Designing an antibody Fv against a DUF2218 domain-containing protein

This site on a DUF2218 domain-containing protein from Actinomycetes posed a mixed chemical problem. Its largely helical surface set arginines and histidines beside hydrophobic side chains. Covering nonpolar surface is generally favorable, but stripping water from charged groups is costly unless they find new partners.

Target sequence: MATDAPARYAKQLGSHLGRRLTVVNEDSATRILFDGGECRLVCGDNALHMYASGSSEEVLDRIEDVVGRHLERFGARAGLVVNWVR

Starting design: VH: QVQLQQSGAELMKPGASVKISCKATGYSSTYYFIAWVKQRPGHGLEWIGEIYFANGKINYNEKFKGKATFTADTSSNTAYMQLSSLTSEDSAVYYCARVGTFLEKDFYWGQGTTLTVSS VL: DIQMTQTTSSLSASLGDRVTISCRASQDVVGELNWYQQKPDGTVKLLIYYDKNLQSGVPSRFSGSGSGTDYSLTISNLEQEDIATYFCQQDYGNTDTFGGGTKLEIK

Predicted complex (target, then binder):
Amino acid sequence: MATDAPARYAKQLGSHLGRRLTVVNEDSATRILFDGGECRLVCGDNALHMYASGSSEEVLDRIEDVVGRHLERFGARAGLVVNWVR
Amino acid sequence: QVQLQQSGAELMKPGASVKISCKATGYSSTYYFIAWVKQRPGHGLEWIGEIYFANGKINYNEKFKGKATFTADTSSNTAYMQLSSLTSEDSAVYYCARVGTFLEKDFYWGQGTTLTVSS
Amino acid sequence: DIQMTQTTSSLSASLGDRVTISCRASQDVVGELNWYQQKPDGTVKLLIYYDKNLQSGVPSRFSGSGSGTDYSLTISNLEQEDIATYFCQQDYGNTDTFGGGTKLEIK
């Protein structure tokens, strides 16, 4: 995810999802823990790197959809686009 | 299918306390919230709060802090709500509901528990 | 708290009609808005979650739309079984809140 504010979006996503999900803040990553998987958020140079894993392809698809939709909504004015690759 | 079975109707006097149960049956993990909702005629639906089944994390509506207390028993898949210091304003139908996280698509509601508080 | 307003408290329509029920939030809820149906017997079920996603088992004549603060539930081709009260609910904030409900009757 290309952005000039990767830390802001990682914090925003972690704060929002943390109402109902466990969010673990590590020195180099934010981990969002889902039932059967997780998403790691790593700030890069002008990008937010997102690493999703799941116990099944269905769980992985759901995690990617939830994370992507929220980040795109948070960054709608900036034209933020989330693309997943496998 | 997942079902939420609530305890039966209660008739209580002012000043008493009551505990309403909500048992989840069917396929279920512990990775969901049980929410509690109050419904009175003319007042619509009010969210009381929620409890995360796996670890007991609670989010209360501030309006109900001190009135409602949540607990959960993972071994029996049962959530409880205790209402204290009952008044006539507590007379209502109380629902429990399984609240999905962002990965869960289906929410299930209990049948409701009618509480009547009269002097 | 985020207030949810359904300005229409009751609505009367004919079988086969298309009806739209409106819901307004006091602040942007970013599409975290759900629609519930409560039948006259008290049974409650989820119709629409996350503003426009149809819950499994709900007929496709139900649809959700909107963004920001303004959301709508549309029922096309109204059927007798659609007699119910419809509530919107937001779960974006730390406290969930419901609209006051719109009672739908078939004339």

Nothing here was measured in a laboratory; every structure and outcome was a computed prediction. Binder residues carry the prefix VH (heavy chain) or VL (light chain), and unprefixed residues belong to the target. Numbering runs sequentially along each chain.

Trial 1. VL Y92F removed the hydroxyl from a CDR-L3 tyrosine that rested against H16. Put simply, the binder was predicted to hold the target much as before. The phenylalanine also met H16, suggesting that the ring sufficed for this contact. The starting design remained the best design so far.

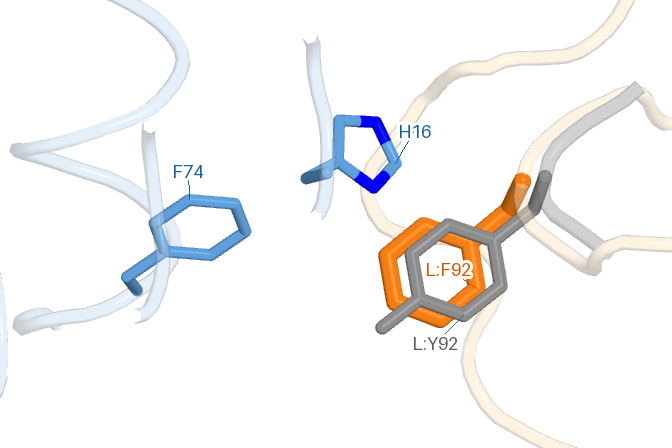
VL Y92F is shown with target H16 and F74, the old side chain in gray, the new one in orange and the target's residues in blue. Throughout, dashed lines are the polar contacts of just the one model drawn; some don't hold up in repeat predictions, and the text doesn't count them.

Trial 2. VL Y50D + VL D51N + VL G93D changed a tyrosine lying against R69, an aspartate salt-bridged to R73 and a glycine whose backbone hydrogen-bonded to R19. With these introduced, predicted binding held steady. VL D50 formed salt bridges with R62 and R69, VL N51 had no lasting contact, and VL D93 kept the backbone bond. Gains and losses in charge pairing may have cancelled, and the set was dropped.

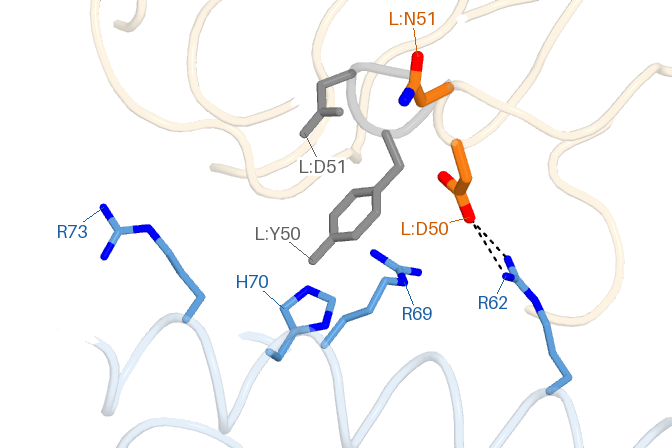
VL Y50D + VL D51N is shown with target R62, R69, H70 and R73.

Trial 3. VL N94T replaced a CDR-L3 asparagine that only grazed R19. The model suggested that recognition of the target was essentially unaffected. Threonine was equally peripheral, which probably explained the indifference, and it was not kept.

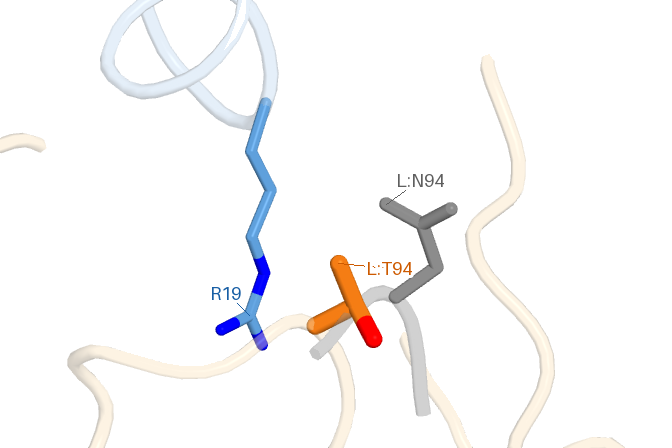
VL N94T is shown with target R19.

Trial 4. VL Y50K put a positive charge where the CDR-L2 tyrosine had lain against R69. Compared with the best design so far, it produced equivalent predicted binding. The lysine sat near the like-charged R69, while VH F102 traded L17, V66 and H70 for F34 and R62. The interface may have shifted enough to absorb the repulsion. Tyrosine stayed.

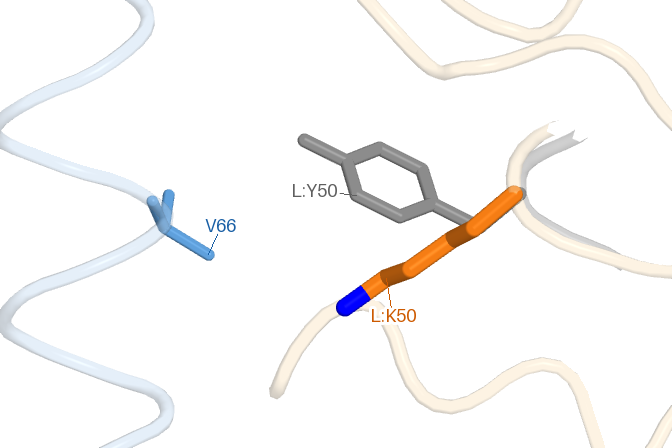
VL Y50K is shown with target V66, the old binder superimposed on the new pose.

Trial 5. VH F33E exchanged a CDR-H1 ring that leaned on R20 for an acid. The change left the binder's computed affinity about the same. Glutamate still lay along R20 and added a salt bridge, whose benefit was perhaps offset by the cost of desolvating the charges. It was not carried forward.

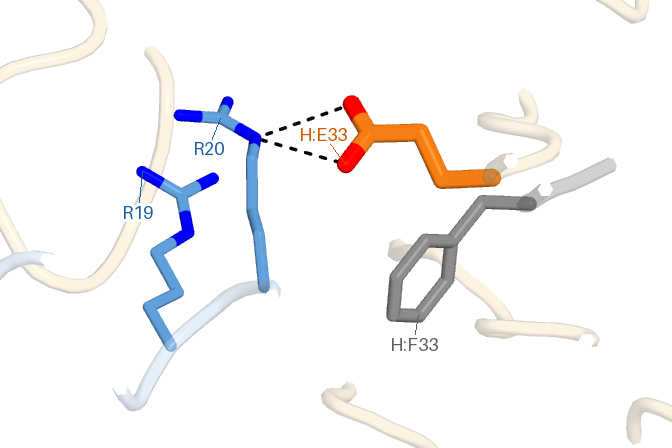
VH F33E is shown with target R19 and R20.

Trial 6. VH T101M lengthened a CDR-H3 residue that had only brushed L21. In short, the modelled binder stuck about as tightly as before. Methionine settled against L21 and its backbone hydrogen-bonded to R20, but VH F102 left H70 and VL D91 lost its backbone bond to R19. Such exchanges may have balanced out, and threonine was retained.

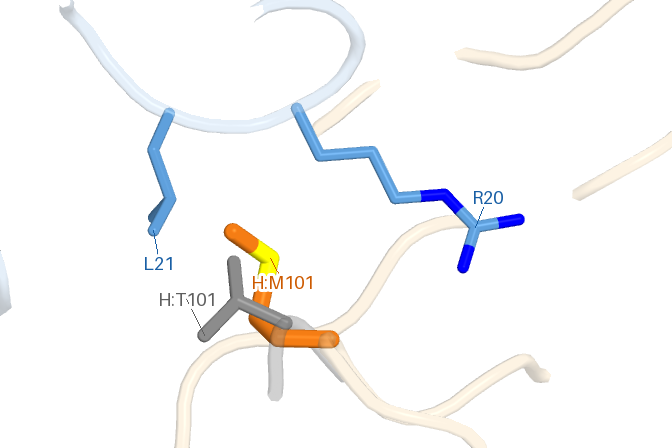
VH T101M is shown with target R20 and L21.

Trial 7. VH K57D + VL Y50E put acids in place of a lysine hydrogen-bonded to the backbone of G18 and R19 and the tyrosine beside R69. Once they were introduced, computed binding stayed level. VH D57 made no persistent contact, while VL E50 paired with R62 and R69 but approached the negative D65. That repulsion and the lost lysine bonds may have offset the salt bridges. Neither mutation was kept.

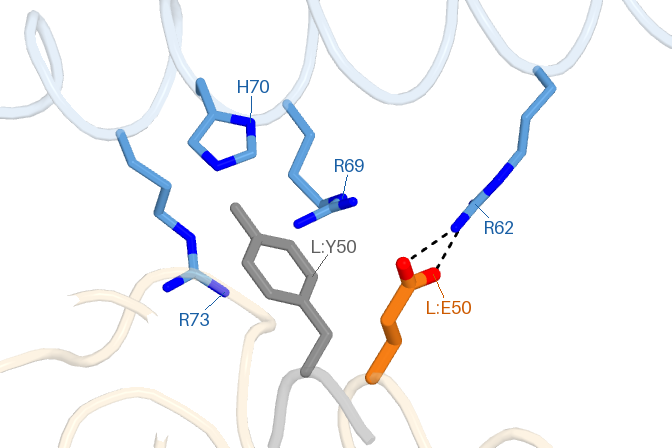
VL Y50E is shown with target R62, R69, H70 and R73.

Trial 8. VH S29H + VH K57H + VL Y92H replaced a serine without stable target contact, the lysine bonded to G18 and R19, and the tyrosine against H16. The model suggested that this combination hindered recognition. It could not place the variant reliably, so no contacts explained the loss and no single histidine could be blamed. The starting design stood.

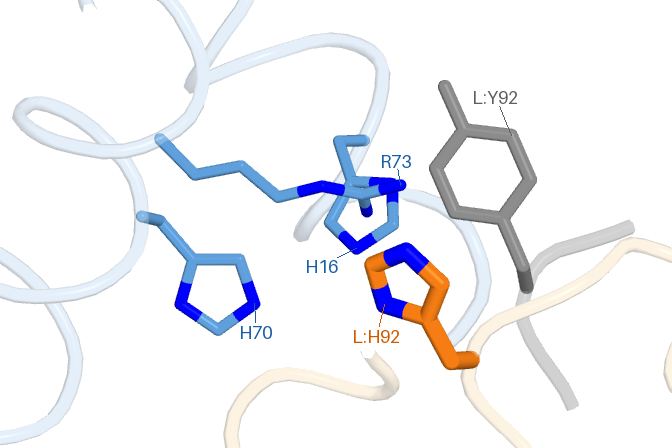
VL Y92H is shown with target H16, H70 and R73.

Trial 9. VH Y31W + VH F33S + VL E32D altered a tyrosine touching D35, the phenylalanine on R20 and a glutamate hydrogen-bonded to H16 and H70. Against the best design so far, predicted binding was comparable. VH W31 covered F34 as well as D35, whereas VH S33 and VL D32 scarcely reached R20 and H16, respectively. The larger ring, along with VH Y52 moving against R20, may have compensated for the shorter side chains. The set was left behind.

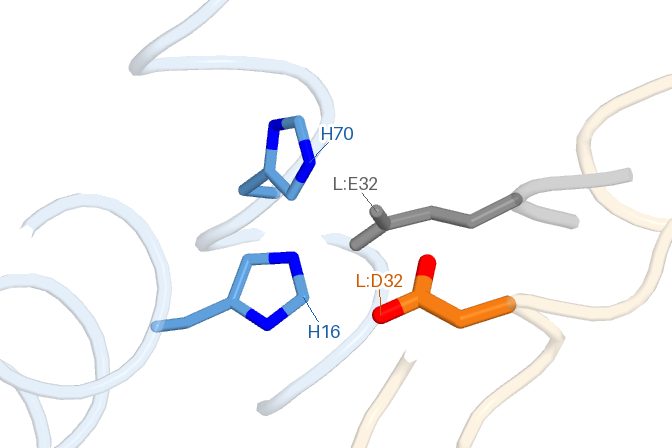
VL E32D is shown with target H16 and H70.

Trial 10. VH F53P + VL N53Y + VL D96E changed CDR-H2 and CDR-L2 residues that had no consistent target contact, plus an aspartate salt-bridged to R19 and R20. Put simply, the binder was predicted to stick more tightly. VL Y53 lay against R62 and hydrogen-bonded to D65, and neighboring VL K52 gained a salt bridge to D65. VL E96 paired with R20 alone, and VH P53 stayed disengaged. Broader CDR-L2 coverage was a plausible cause, although no mutation was tested separately. All three entered the best design so far.

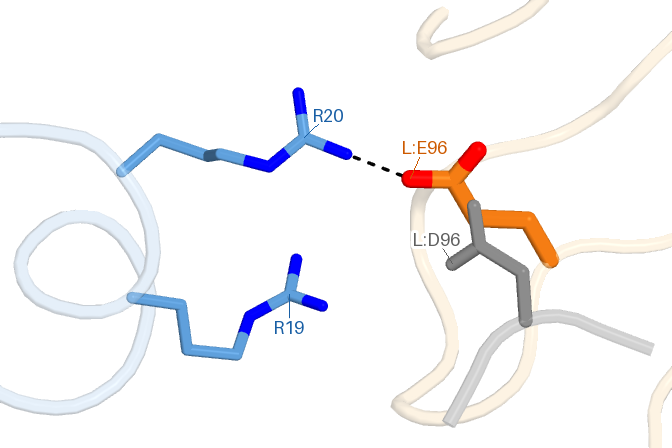
VL D96E is shown with target R19 and R20.

Trial 11. VL V30A trimmed a CDR-L1 valine that by now touched R69, H70 and R73. Introducing it gave tighter predicted binding. Alanine kept H70 and R73, while VL Q27 and the backbone of VL D28 gained hydrogen bonds to R73, and VL Y92 reached H70. The smaller side chain probably let the loop sit closer to the helix. It was carried forward.

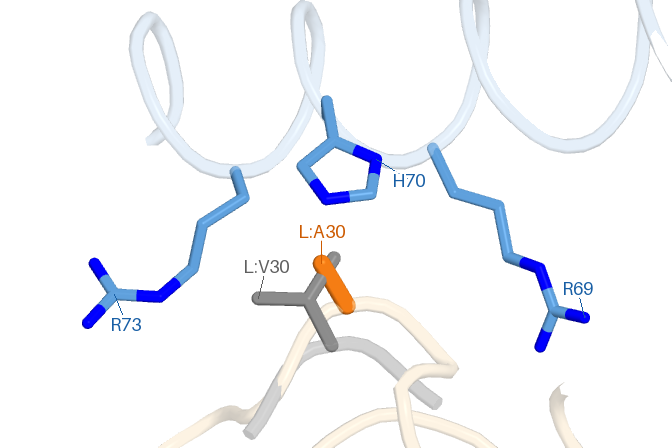
VL V30A is shown with target R69, H70 and R73.

Trial 12. VH E104K + VL E32V + VL Y50R replaced a glutamate near the like-charged D35, the glutamate bonded to H16 and H70, and a tyrosine now spanning D65, V66, R69 and H70. The model suggested that recognition was severely hindered. No trustworthy bound arrangement emerged, leaving the cause uncertain. Losing the histidine bonds and the tyrosine's broad contact, while adding positive charge toward an arginine-rich site, could all have contributed. The set was discarded.

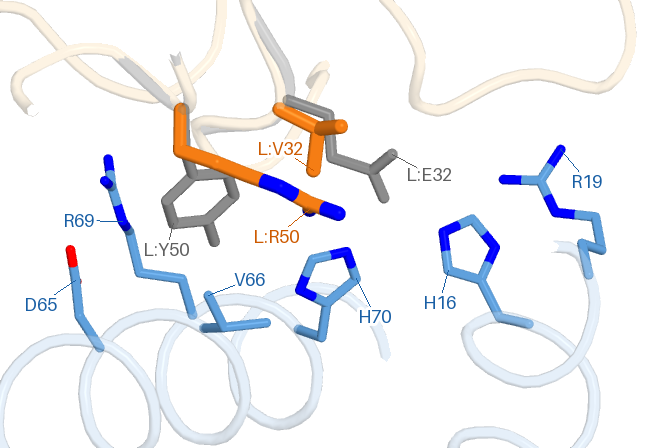
VL Y50R + VL E32V is shown with target H16, R19, D65, V66, R69 and H70, the variant superimposed on the earlier design's pose.

Trial 13. VH F102I swapped a CDR-H3 ring nestled among L17, L21, F34 and V66 for a branched aliphatic side chain. Compared with the best design so far, it produced tighter computed binding. Isoleucine gave up L17 but held the others, VH L103 gained V66, and VH K105 no longer sat near the like-charged R62. A more compact hydrophobic residue may have seated the loop better, and it was kept.

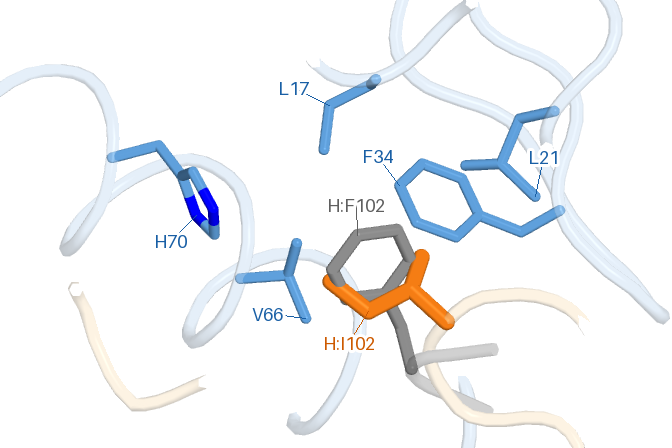
VH F102I is shown with target L17, L21, F34, V66 and H70.

Trial 14. VL D91S + VL Y92F changed adjacent CDR-L3 residues whose backbones hydrogen-bonded to R19, the tyrosine also touching H16, H70 and R73. Together they increased the binder's predicted affinity. Those contacts survived, and VL F92 additionally reached F74. Losing the hydroxyl may have suited that nonpolar neighbor, and the aspartate no longer had a salt bridge to lose. However, VL Y92F alone had been neutral in the starting design, so the credit could not be assigned. Both were carried forward.

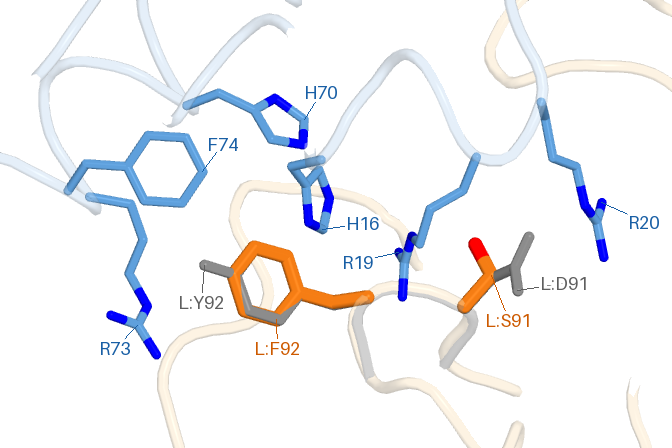
VL D91S + VL Y92F is shown with target H16, R19, R20, H70, R73 and F74.

Trial 15. VL G31N added a side chain to a CDR-L1 glycine that hardly met R69. In plain terms, the binder was expected to stick less tightly. Asparagine pressed against R69 and hydrogen-bonded to it, but VL D51 lost its salt bridge and packing with R69, and VL Y50 left D65. The new contact seemingly displaced more useful ones, and glycine stayed.

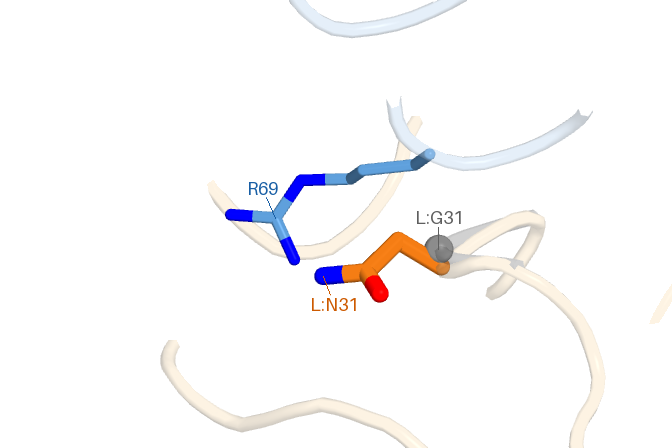
VL G31N is shown with target R69.

The best design overall came from trial 14 and carried VH F53P + VH F102I + VL V30A + VL N53Y + VL D91S + VL Y92F + VL D96E. It was predicted to bind far better than the starting design, with a confidently modelled interface.

Final design: VH: QVQLQQSGAELMKPGASVKISCKATGYSSTYYFIAWVKQRPGHGLEWIGEIYPANGKINYNEKFKGKATFTADTSSNTAYMQLSSLTSEDSAVYYCARVGTILEKDFYWGQGTTLTVSS VL: DIQMTQTTSSLSASLGDRVTISCRASQDVAGELNWYQQKPDGTVKLLIYYDKYLQSGVPSRFSGSGSGTDYSLTISNLEQEDIATYFCQQSFGNTETFGGGTKLEIK

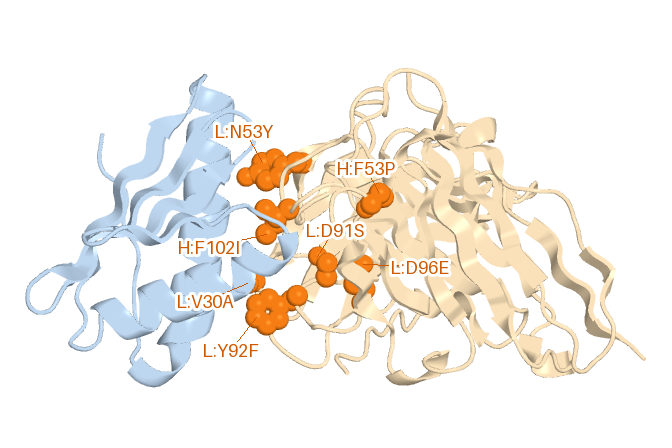
The whole final complex is shown with the target in pale blue, the binder in pale orange and the side chains that differ from the start as orange spheres.

Against the hydrophobic patch of L21, F34 and V66, the predictions favored aliphatic side chains, VH I102 and VH L103. Along the helical stretch from R62 to F74, the favored design laid aromatic rings: VL Y53 by R62 and D65, VL Y50 across D65, V66, R69 and H70, and VL F92 by H70, R73 and F74 as well as H16. Its acids had specific partners, with VH E50 and VL E96 meeting R20, VL D51 meeting R69, and VL E32 bonding to H16 and H70. R19 was held largely by the CDR-L3 backbone.

Single mutations most directly supported isoleucine over phenylalanine at VH 102 and small residues at VL 30 and VL 31. The predictions gave no reward for simply adding acids opposite arginines. They disfavored a new contact that displaced an existing salt bridge, the combined histidine substitutions, and the set that added positive charge while removing VL E32 and VL Y50. Above all, they appeared to favor side chains sized to let the loops lie close to the target while preserving their neighbors' contacts.